The surface this binder covers is a patch of helices and loops, where hydrophobic side chains lie among arginines, on a DNA-binding NarL/FixJ family response regulator from Myceligenerans. The binder is a 66-residue minibinder with two helices joined by a loop. All structures and binding effects here are predicted by computer, not measured.

Target sequence: MEAVRSLADTPVVPQSLAIRPVREPAVRQERAIEVGLEGECPIIKSGLHQVLREHGITVTGSRRPGRGGVVVLVHRGDEALRDIRGYVEAGCVVLAAQPGPTSGFEVSALVAGYHGVIDCQGPSSEIAVSIRAALTGRVVLSEAVARRLAGRARSDQGPGDLTEAEARWLVGLARGTSVVDLATAEAYSERAMYRRLSDLYRKMGVRTRGEAIAVASRHGLI

Starting binder: DEEDLREMKERFKRFAESMMEIFKEFAPEMTEEQKEFFMKVMKHSFEFWAKAIKRMREQLEREKRR

Computed backbone of the complex, before any changes:
Amino acid sequence: MEAVRSLADTPVVPQSLAIRPVREPAVRQERAIEVGLEGECPIIKSGLHQVLREHGITVTGSRRPGRGGVVVLVHRGDEALRDIRGYVEAGCVVLAAQPGPTSGFEVSALVAGYHGVIDCQGPSSEIAVSIRAALTGRVVLSEAVARRLAGRARSDQGPGDLTEAEARWLVGLARGTSVVDLATAEAYSERAMYRRLSDLYRKMGVRTRGEAIAVASRHGLI
Amino acid sequence: DEEDLREMKERFKRFAESMMEIFKEFAPEMTEEQKEFFMKVMKHSFEFWAKAIKRMREQLEREKRR
């Protein structure tokens, strides 16, 4: 099941963002490079631990890694980014791990000093590559964020990421349809419609109606 | 300690280089809006790191006075 999905889900990613040949810098330090898994999500941590073990990456168990190590902070799907100042001041690099992170979450993580975000539900090989990149100090970007920053969204992926209902809502918003009228047309309460639009904006990596319309216009959705 | 500060500076250097490499590689394909967004992300990320390094340096200076 997973093998078939991984082949069908192989995305087009710019070589410089997804997989980068990194020469090991000349390092005077003999310090072991360690990966710690932290957070209160034991099932996710167990899965990540297994992935790392299968790819030959050592995990420190329950203790924080030492100076120069990588900490992977596991977040629940509804959890806000944690403050990482203590880890950074201890000489660690921090990645967030979350199931199905939005591009907005990933951008927020970079702004907050994380080296990137891992999708816990992503391919095992991509998780391992991301952690190895962080161990060498490189920024880790998801495919979604990389596409947004690379100046191109593939048109077949843009429309394919939205449901028919979501595309219909964007068209309505762009034409000036009120949220009240959208709710009526979709048979939702106003509260339910606002919640669904909020989810749509988050999925698109934007925060406002105006931004959503601009992104949709740029990608030919309207 | 002094080794922690040195490691933080090295990590920031690698982080900044990585962000700049990505920007340079994709800038020709970016709109002006996309360039502005990328630069805003870098600015805020670099400010986080600069503040963390400054705090560590100030703490070490206080400890040296004891």

Every edit is to the binder. Each variant is built on and compared with the parent, the best design so far.

## Variant 1

Q: What is the predicted effect of p.Arg14Asn and p.Phe15Tyr on binding?

A: Negative. In the parent's first helix, Arg14 lies against target Gly137, and Phe15 against target His115 and Val139. The new hydroxyl may suit that pocket poorly, but the variant cannot be placed reliably, and either edit could be responsible.

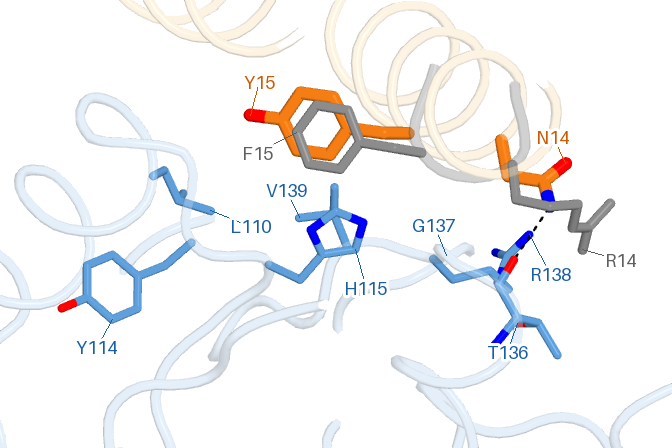
Edits p.Arg14Asn and p.Phe15Tyr near target His115, Gly137 and Val139, with old side chains gray, new ones orange and target residues blue. In every panel, a dashed line is a polar contact in that particular model; the text follows the consensus of the predictions, so the two can differ.

## Variant 2

Q: Are p.Ser18Ala and p.Glu25Leu bad news for predicted binding?

A: Yes, it suffers greatly. On the first helix, Ser18 hydrogen-bonds to the backbone of target Val139, and Glu25 to target Ser16. Neither replacement side chain can form such bonds, which may explain why no dependable binding position emerges.

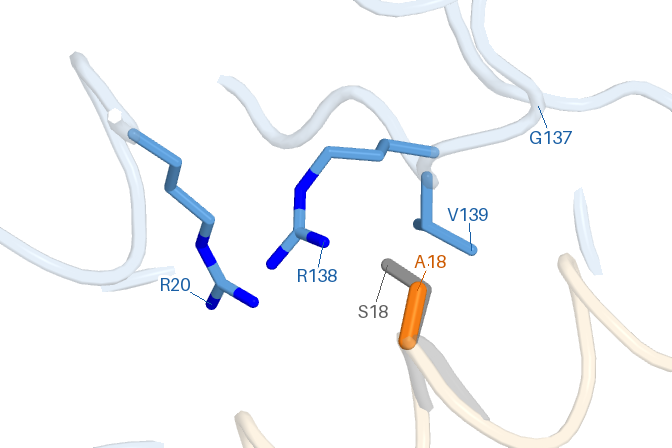
Edit p.Ser18Ala, laid onto the parent's pose, beside target Arg138 and Val139.

## Variant 3

Q: Tighter or looser predicted binding after p.Phe26Lys, p.Phe37Tyr, p.Val41Trp and p.Trp49Leu?

A: Far looser. In the parent, Phe26 meets target Pro14. On the second helix, Phe37 meets target Arg148 and Leu149, Val41 grazes target Val107, Leu110 and Val111, and Trp49 covers target Val88 and His115. Changing the size or polarity of all these may spoil the hydrophobic fit, though the variant's placement is uncertain.

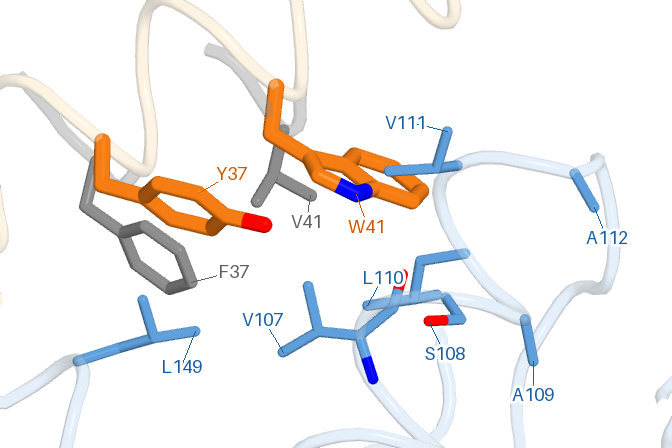
Edits p.Phe37Tyr and p.Val41Trp, laid onto the parent's pose, near target Val107, Leu110, Val111 and Leu149.

## Variant 4

Q: How do p.Glu7Asp, p.Arg14Leu, p.Glu25Leu and p.Met56His affect predicted binding?

A: Negatively. The parent's Glu7, Arg14, Glu25 and Met56 touch target Arg67, Gly137, Ser16 and Glu89, respectively. Aspartate shortens the reach and leucine gives up hydrogen bonding, but without a trustworthy model no single edit can be blamed.

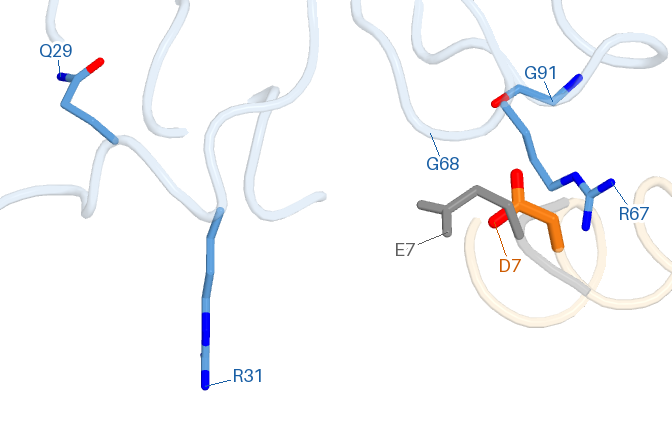
Edit p.Glu7Asp near target Arg67 and Gly91.

## Variant 5

Q: Does p.His44Lys spell trouble for binding?

A: No, predicted binding rises, and this becomes the parent. Midway along the second helix, lysine rests against target Val111 just as histidine does, while the binder shifts position. Its flexible hydrocarbon stem may fit the valine better, but the contacts alone do not explain the gain.

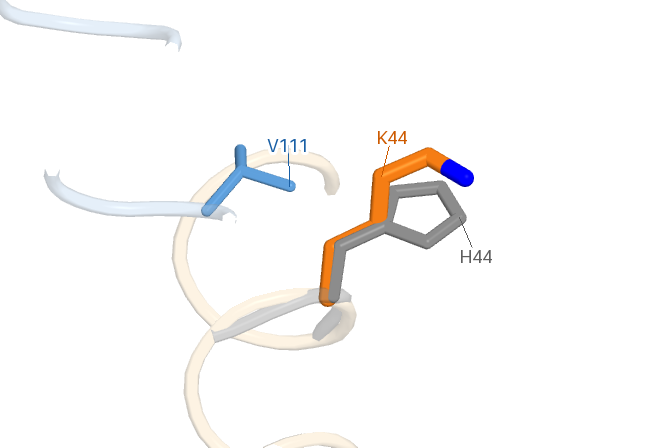
Edit p.His44Lys beside target Val111, with the old binder laid onto the new pose.

## Variant 6

Q: Is binding tighter or looser with p.Met19Leu, p.Phe26Leu, p.Glu29Tyr and p.Lys44Ala?

A: Neither, really, in the prediction, so the parent stays. Leu19 keeps the contact with target Val139, and Ala44 that with target Val111. Leu26 only brushes target Ala150, where phenylalanine sits firmly, and Tyr29 in the loop trades a salt bridge with target Arg152 for glancing contacts. Binder Val41 gains a contact with target Val107, so gains and losses may cancel.

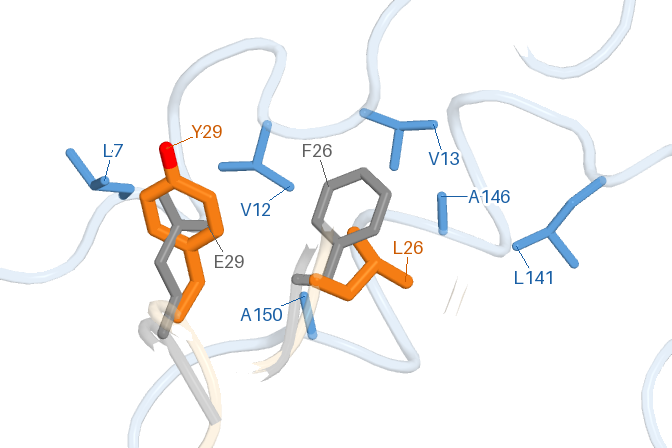
Edits p.Phe26Leu and p.Glu29Tyr near target Val12, Val13, Ala146 and Ala150, with the old binder laid onto the new pose.

## Variant 7

Q: What effect are p.Gln34Asn and p.Ser45His expected to have on binding?

A: A negative one. On the second helix, Asn34 settles against target Gly151, which glutamine only skims. His45 keeps serine's hydrogen bond to the backbone of target Leu110 and also reaches target Gly113. The binder moves, its Trp49 bonding to that glycine's backbone and its Asp4 leaving target Ala90. Histidine's bulk may force the move, but the added contacts leave the decline unexplained.

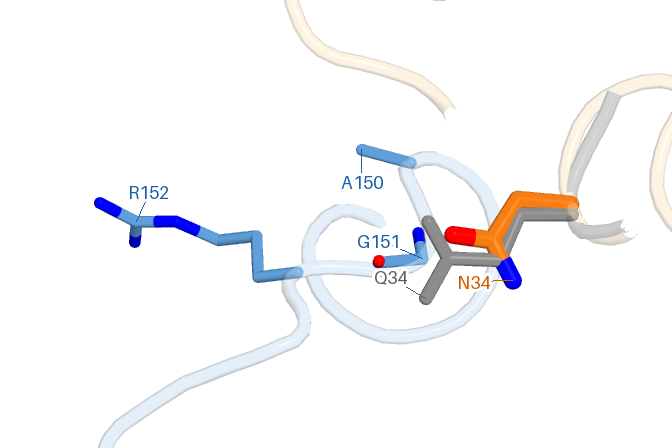
Edit p.Gln34Asn near target Ala150, Gly151 and Arg152, with the old binder laid onto the new pose.

## Variant 8

Q: Is p.Phe15Gln bad news for binding?

A: Yes, predicted binding falls sharply. Phe15 sets its ring against target His115 and Val139, whereas with polar, flexible glutamine no convincing complex forms. Because this edit stands alone, it suggests that the pocket needs a large nonpolar side chain.

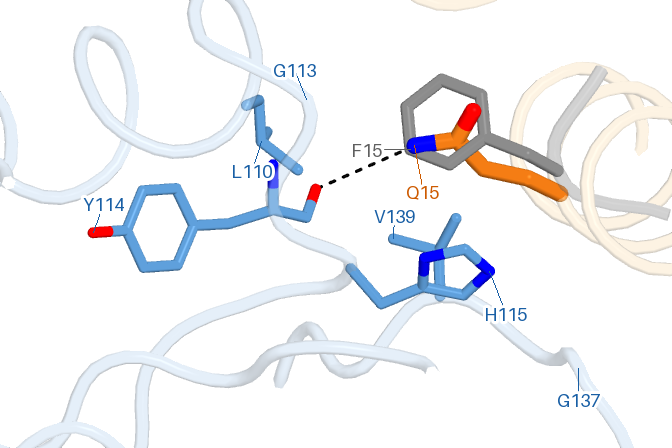
Edit p.Phe15Gln near target His115 and Val139.

## Variant 9

Q: Do p.Asp1Trp and p.Phe15Tyr tighten or loosen predicted binding?

A: They loosen it greatly. At the binder's tip, Trp1 gives up aspartate's salt bridge with target Arg67. Tyr15 still meets target His115 and Val139 and adds a hydrogen bond to the backbone of target Leu110, but the binder shifts and its Asp4 leaves target Ala90. The new bond may not repay the cost of burying a hydroxyl, though the lost charge could also matter.

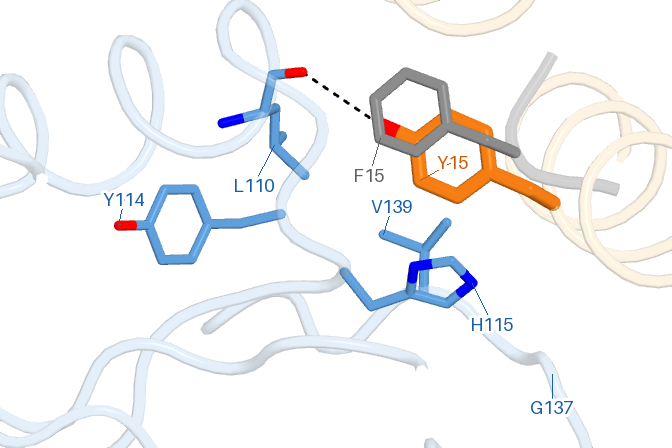
Edit p.Phe15Tyr among target Leu110, His115 and Val139.

## Variant 10

Q: What is the computed effect of p.Glu29Tyr and p.Ala52Met on binding?

A: Positive, and both edits carry forward. Tyr29 exchanges the salt bridge with target Arg152 for contact with target Ala150. On the second helix, Ala52 hardly reaches target Val88, whereas Met52 spreads across target Arg85, Val88 and Glu89, plausibly filling a gap. The binder resettles, its Glu7 taking over from Asp1 in pairing with target Arg67. Neither edit's share is isolated.

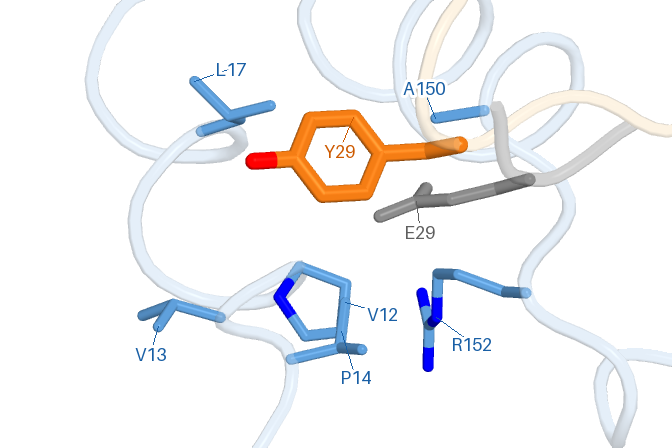
Edit p.Glu29Tyr near target Ala150 and Arg152.

## Variant 11

Q: Does p.Met56Lys hurt binding?

A: No, it is predicted to be neutral, and the parent stays. Late in the second helix, both side chains merely graze target Glu89. Lysine offers the opposite charge but forms no salt bridge, perhaps because this position is too peripheral. Contacts elsewhere reshuffle without net benefit.

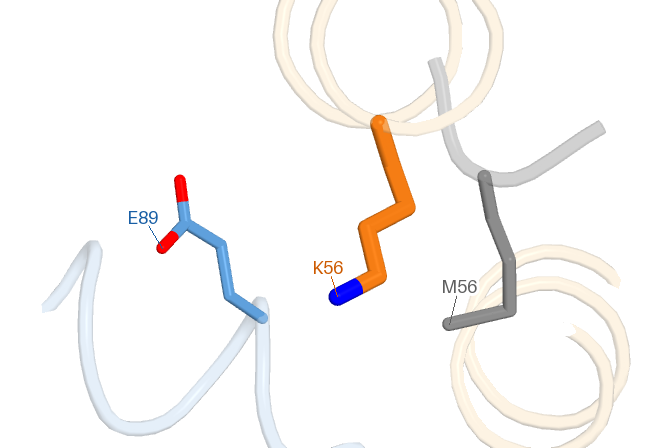
Edit p.Met56Lys near target Glu89.

## Variant 12

Q: Tighter or looser after p.Glu25Asn and p.Tyr29Leu?

A: Tighter, by prediction, making this the parent. Glu25 only skims target Leu17 and Tyr29 rests on target Ala150, while neither replacement touches the target steadily. Binder Glu3 regains contact with target Arg67, but the contacts offer no clear explanation.

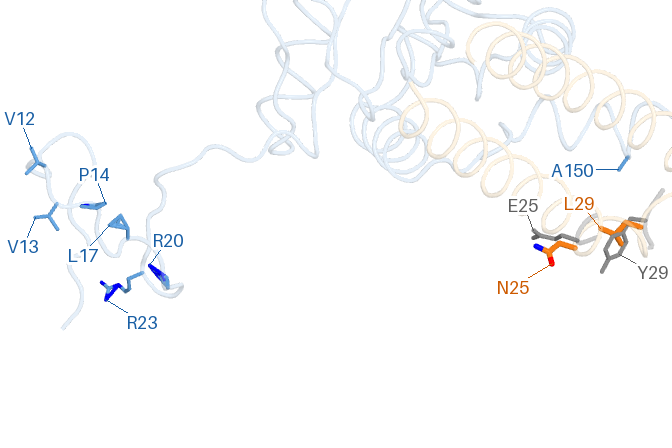
Edits p.Glu25Asn and p.Tyr29Leu near target Pro14, Leu17 and Ala150.

## Variant 13

Q: How do p.Ser18Ala and p.Ile22Val change predicted binding?

A: Very negatively. Alanine removes the hydroxyl with which Ser18 can bond to the backbone of target Val139, and valine trims Ile22, which lies against target Val139 and Leu141. The variant has no reliable placement. Both variants with Ala18 fare very poorly, implicating the hydroxyl, though each carries another edit.

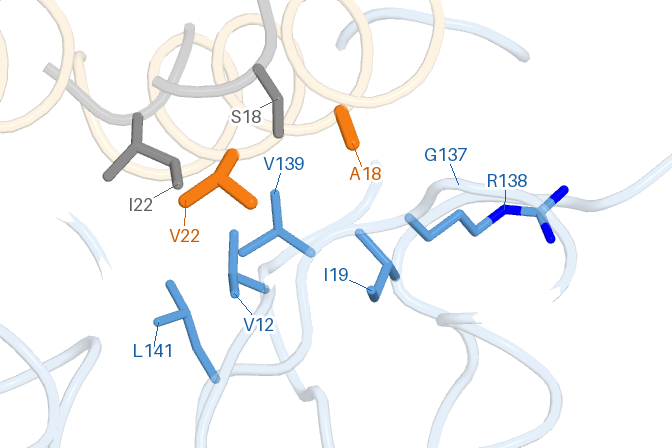
Edits p.Ser18Ala and p.Ile22Val near target Arg138, Val139 and Leu141.

## Variant 14

Q: Are p.Glu7Lys, p.Glu21Gln, p.Lys44Glu and p.Phe48Met bad news?

A: Yes, predicted binding suffers badly. Glu7 and Glu21 form salt bridges with target Arg67 and Arg138, and the edits reverse one charge and erase the other. Glu44 brings an acid to the position beside target Val111. Met48 replaces a ring that spans target Ile84, Arg85, Val88, Ala112 and Gly113. Any of these could contribute, and the resulting complex is too uncertain to interpret.

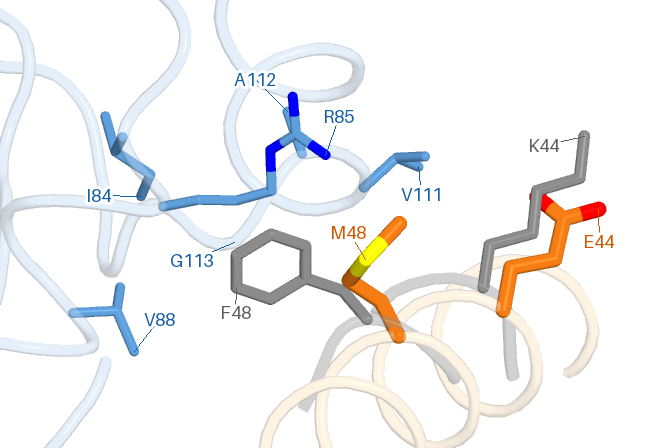
Edits p.Lys44Glu and p.Phe48Met, laid onto the parent's pose, near target Ile84, Val88, Val111 and Ala112.

## Variant 15

Q: Is modelled binding tighter or looser with p.Phe15Thr and p.Lys51Glu?

A: Much looser. Thr15 touches and hydrogen-bonds to target His115 but no longer reaches target Val139. The binder shifts, and its Glu3 and Glu7 stop resting against target Arg67. Position 51 makes no lasting contact with either side chain, so the lost ring is the likelier cause.

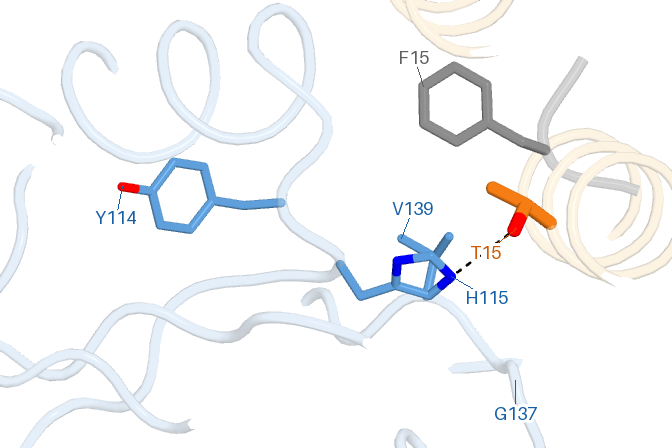
Edit p.Phe15Thr near target His115 and Val139.

## Variant 16

Q: What is the predicted effect of p.Phe26Leu, p.Leu29Tyr, p.Thr31Ser and p.Gln34Asn?

A: Positive, and all are kept. Leu26 gives up phenylalanine's contact with target Ala146, and position 31 stays clear of the target. As the binder shifts, Tyr29 reaches a new patch, hydrogen-bonding to the backbone of target Gly210 and lying against target Ile213 and Ala214. Asn34 bonds to the backbone of target Arg148 and Leu149, where glutamine bonds to that of target Ala150, and binder Met30 joins it against target Leu149. Leu26, Tyr29 and Asn34 also appear in variants with no predicted gain, so context probably matters.

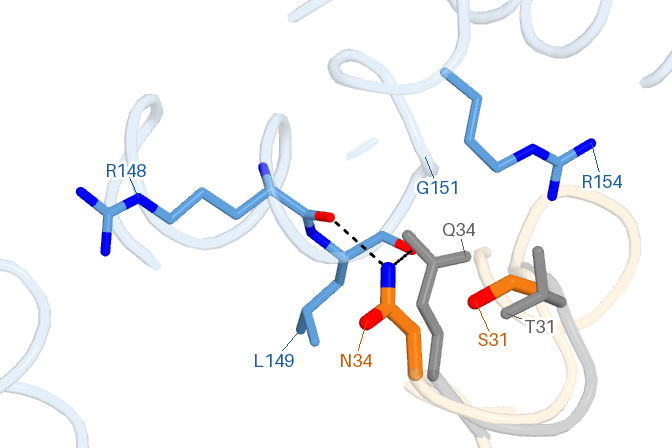
Edits p.Thr31Ser and p.Gln34Asn near target Arg148, Leu149 and Gly151, with the old binder laid onto the new pose.

## What the target asks of a binder

Variant 16 is the best overall, with a confidently modelled interface and far better predicted binding than the start. It carries p.Glu25Asn, p.Phe26Leu, p.Glu29Tyr, p.Thr31Ser, p.Gln34Asn, p.His44Lys and p.Ala52Met.

Final binder: DEEDLREMKERFKRFAESMMEIFKNLAPYMSEENKEFFMKVMKKSFEFWAKMIKRMREQLEREKRR

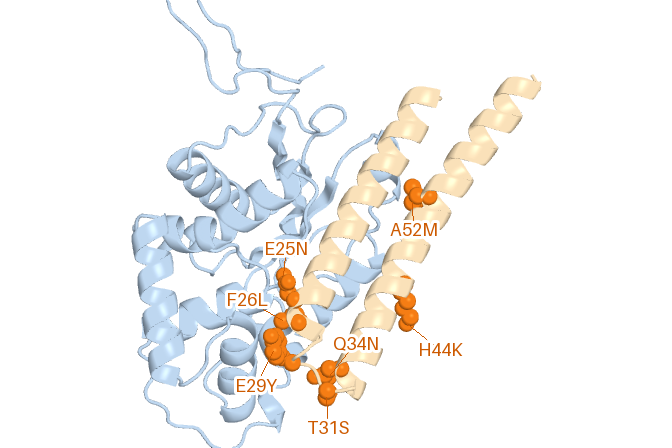
The final complex, with the target pale blue, the binder pale orange and side chains that differ from the start as orange spheres.

On the binder's first helix, the predictions favor phenylalanine at 15 against target His115 and Val139, serine at 18 for the backbone of target Val139, and hydrophobic residues at 19 and 22. Acids at 4 and 7 pair with target Arg67.

On the second helix, they favor hydrophobic Phe37, Phe38 and Val41 over target Val107 and Leu149, and large nonpolar side chains at 48, 49 and 52 around target Val88. Lysine beats histidine at 44, beside target Val111. Around the loop, Tyr29 and Asn34 supply hydrogen bonds to the target backbone in the final arrangement.

The predictions argue most clearly against replacing Phe15 with a smaller or more polar residue, even one that adds a hydrogen bond. On evidence from combined edits only, they also discourage removing the Ser18 hydroxyl, shrinking the aromatics at 48 and 49, and putting a positive charge opposite target Arg67.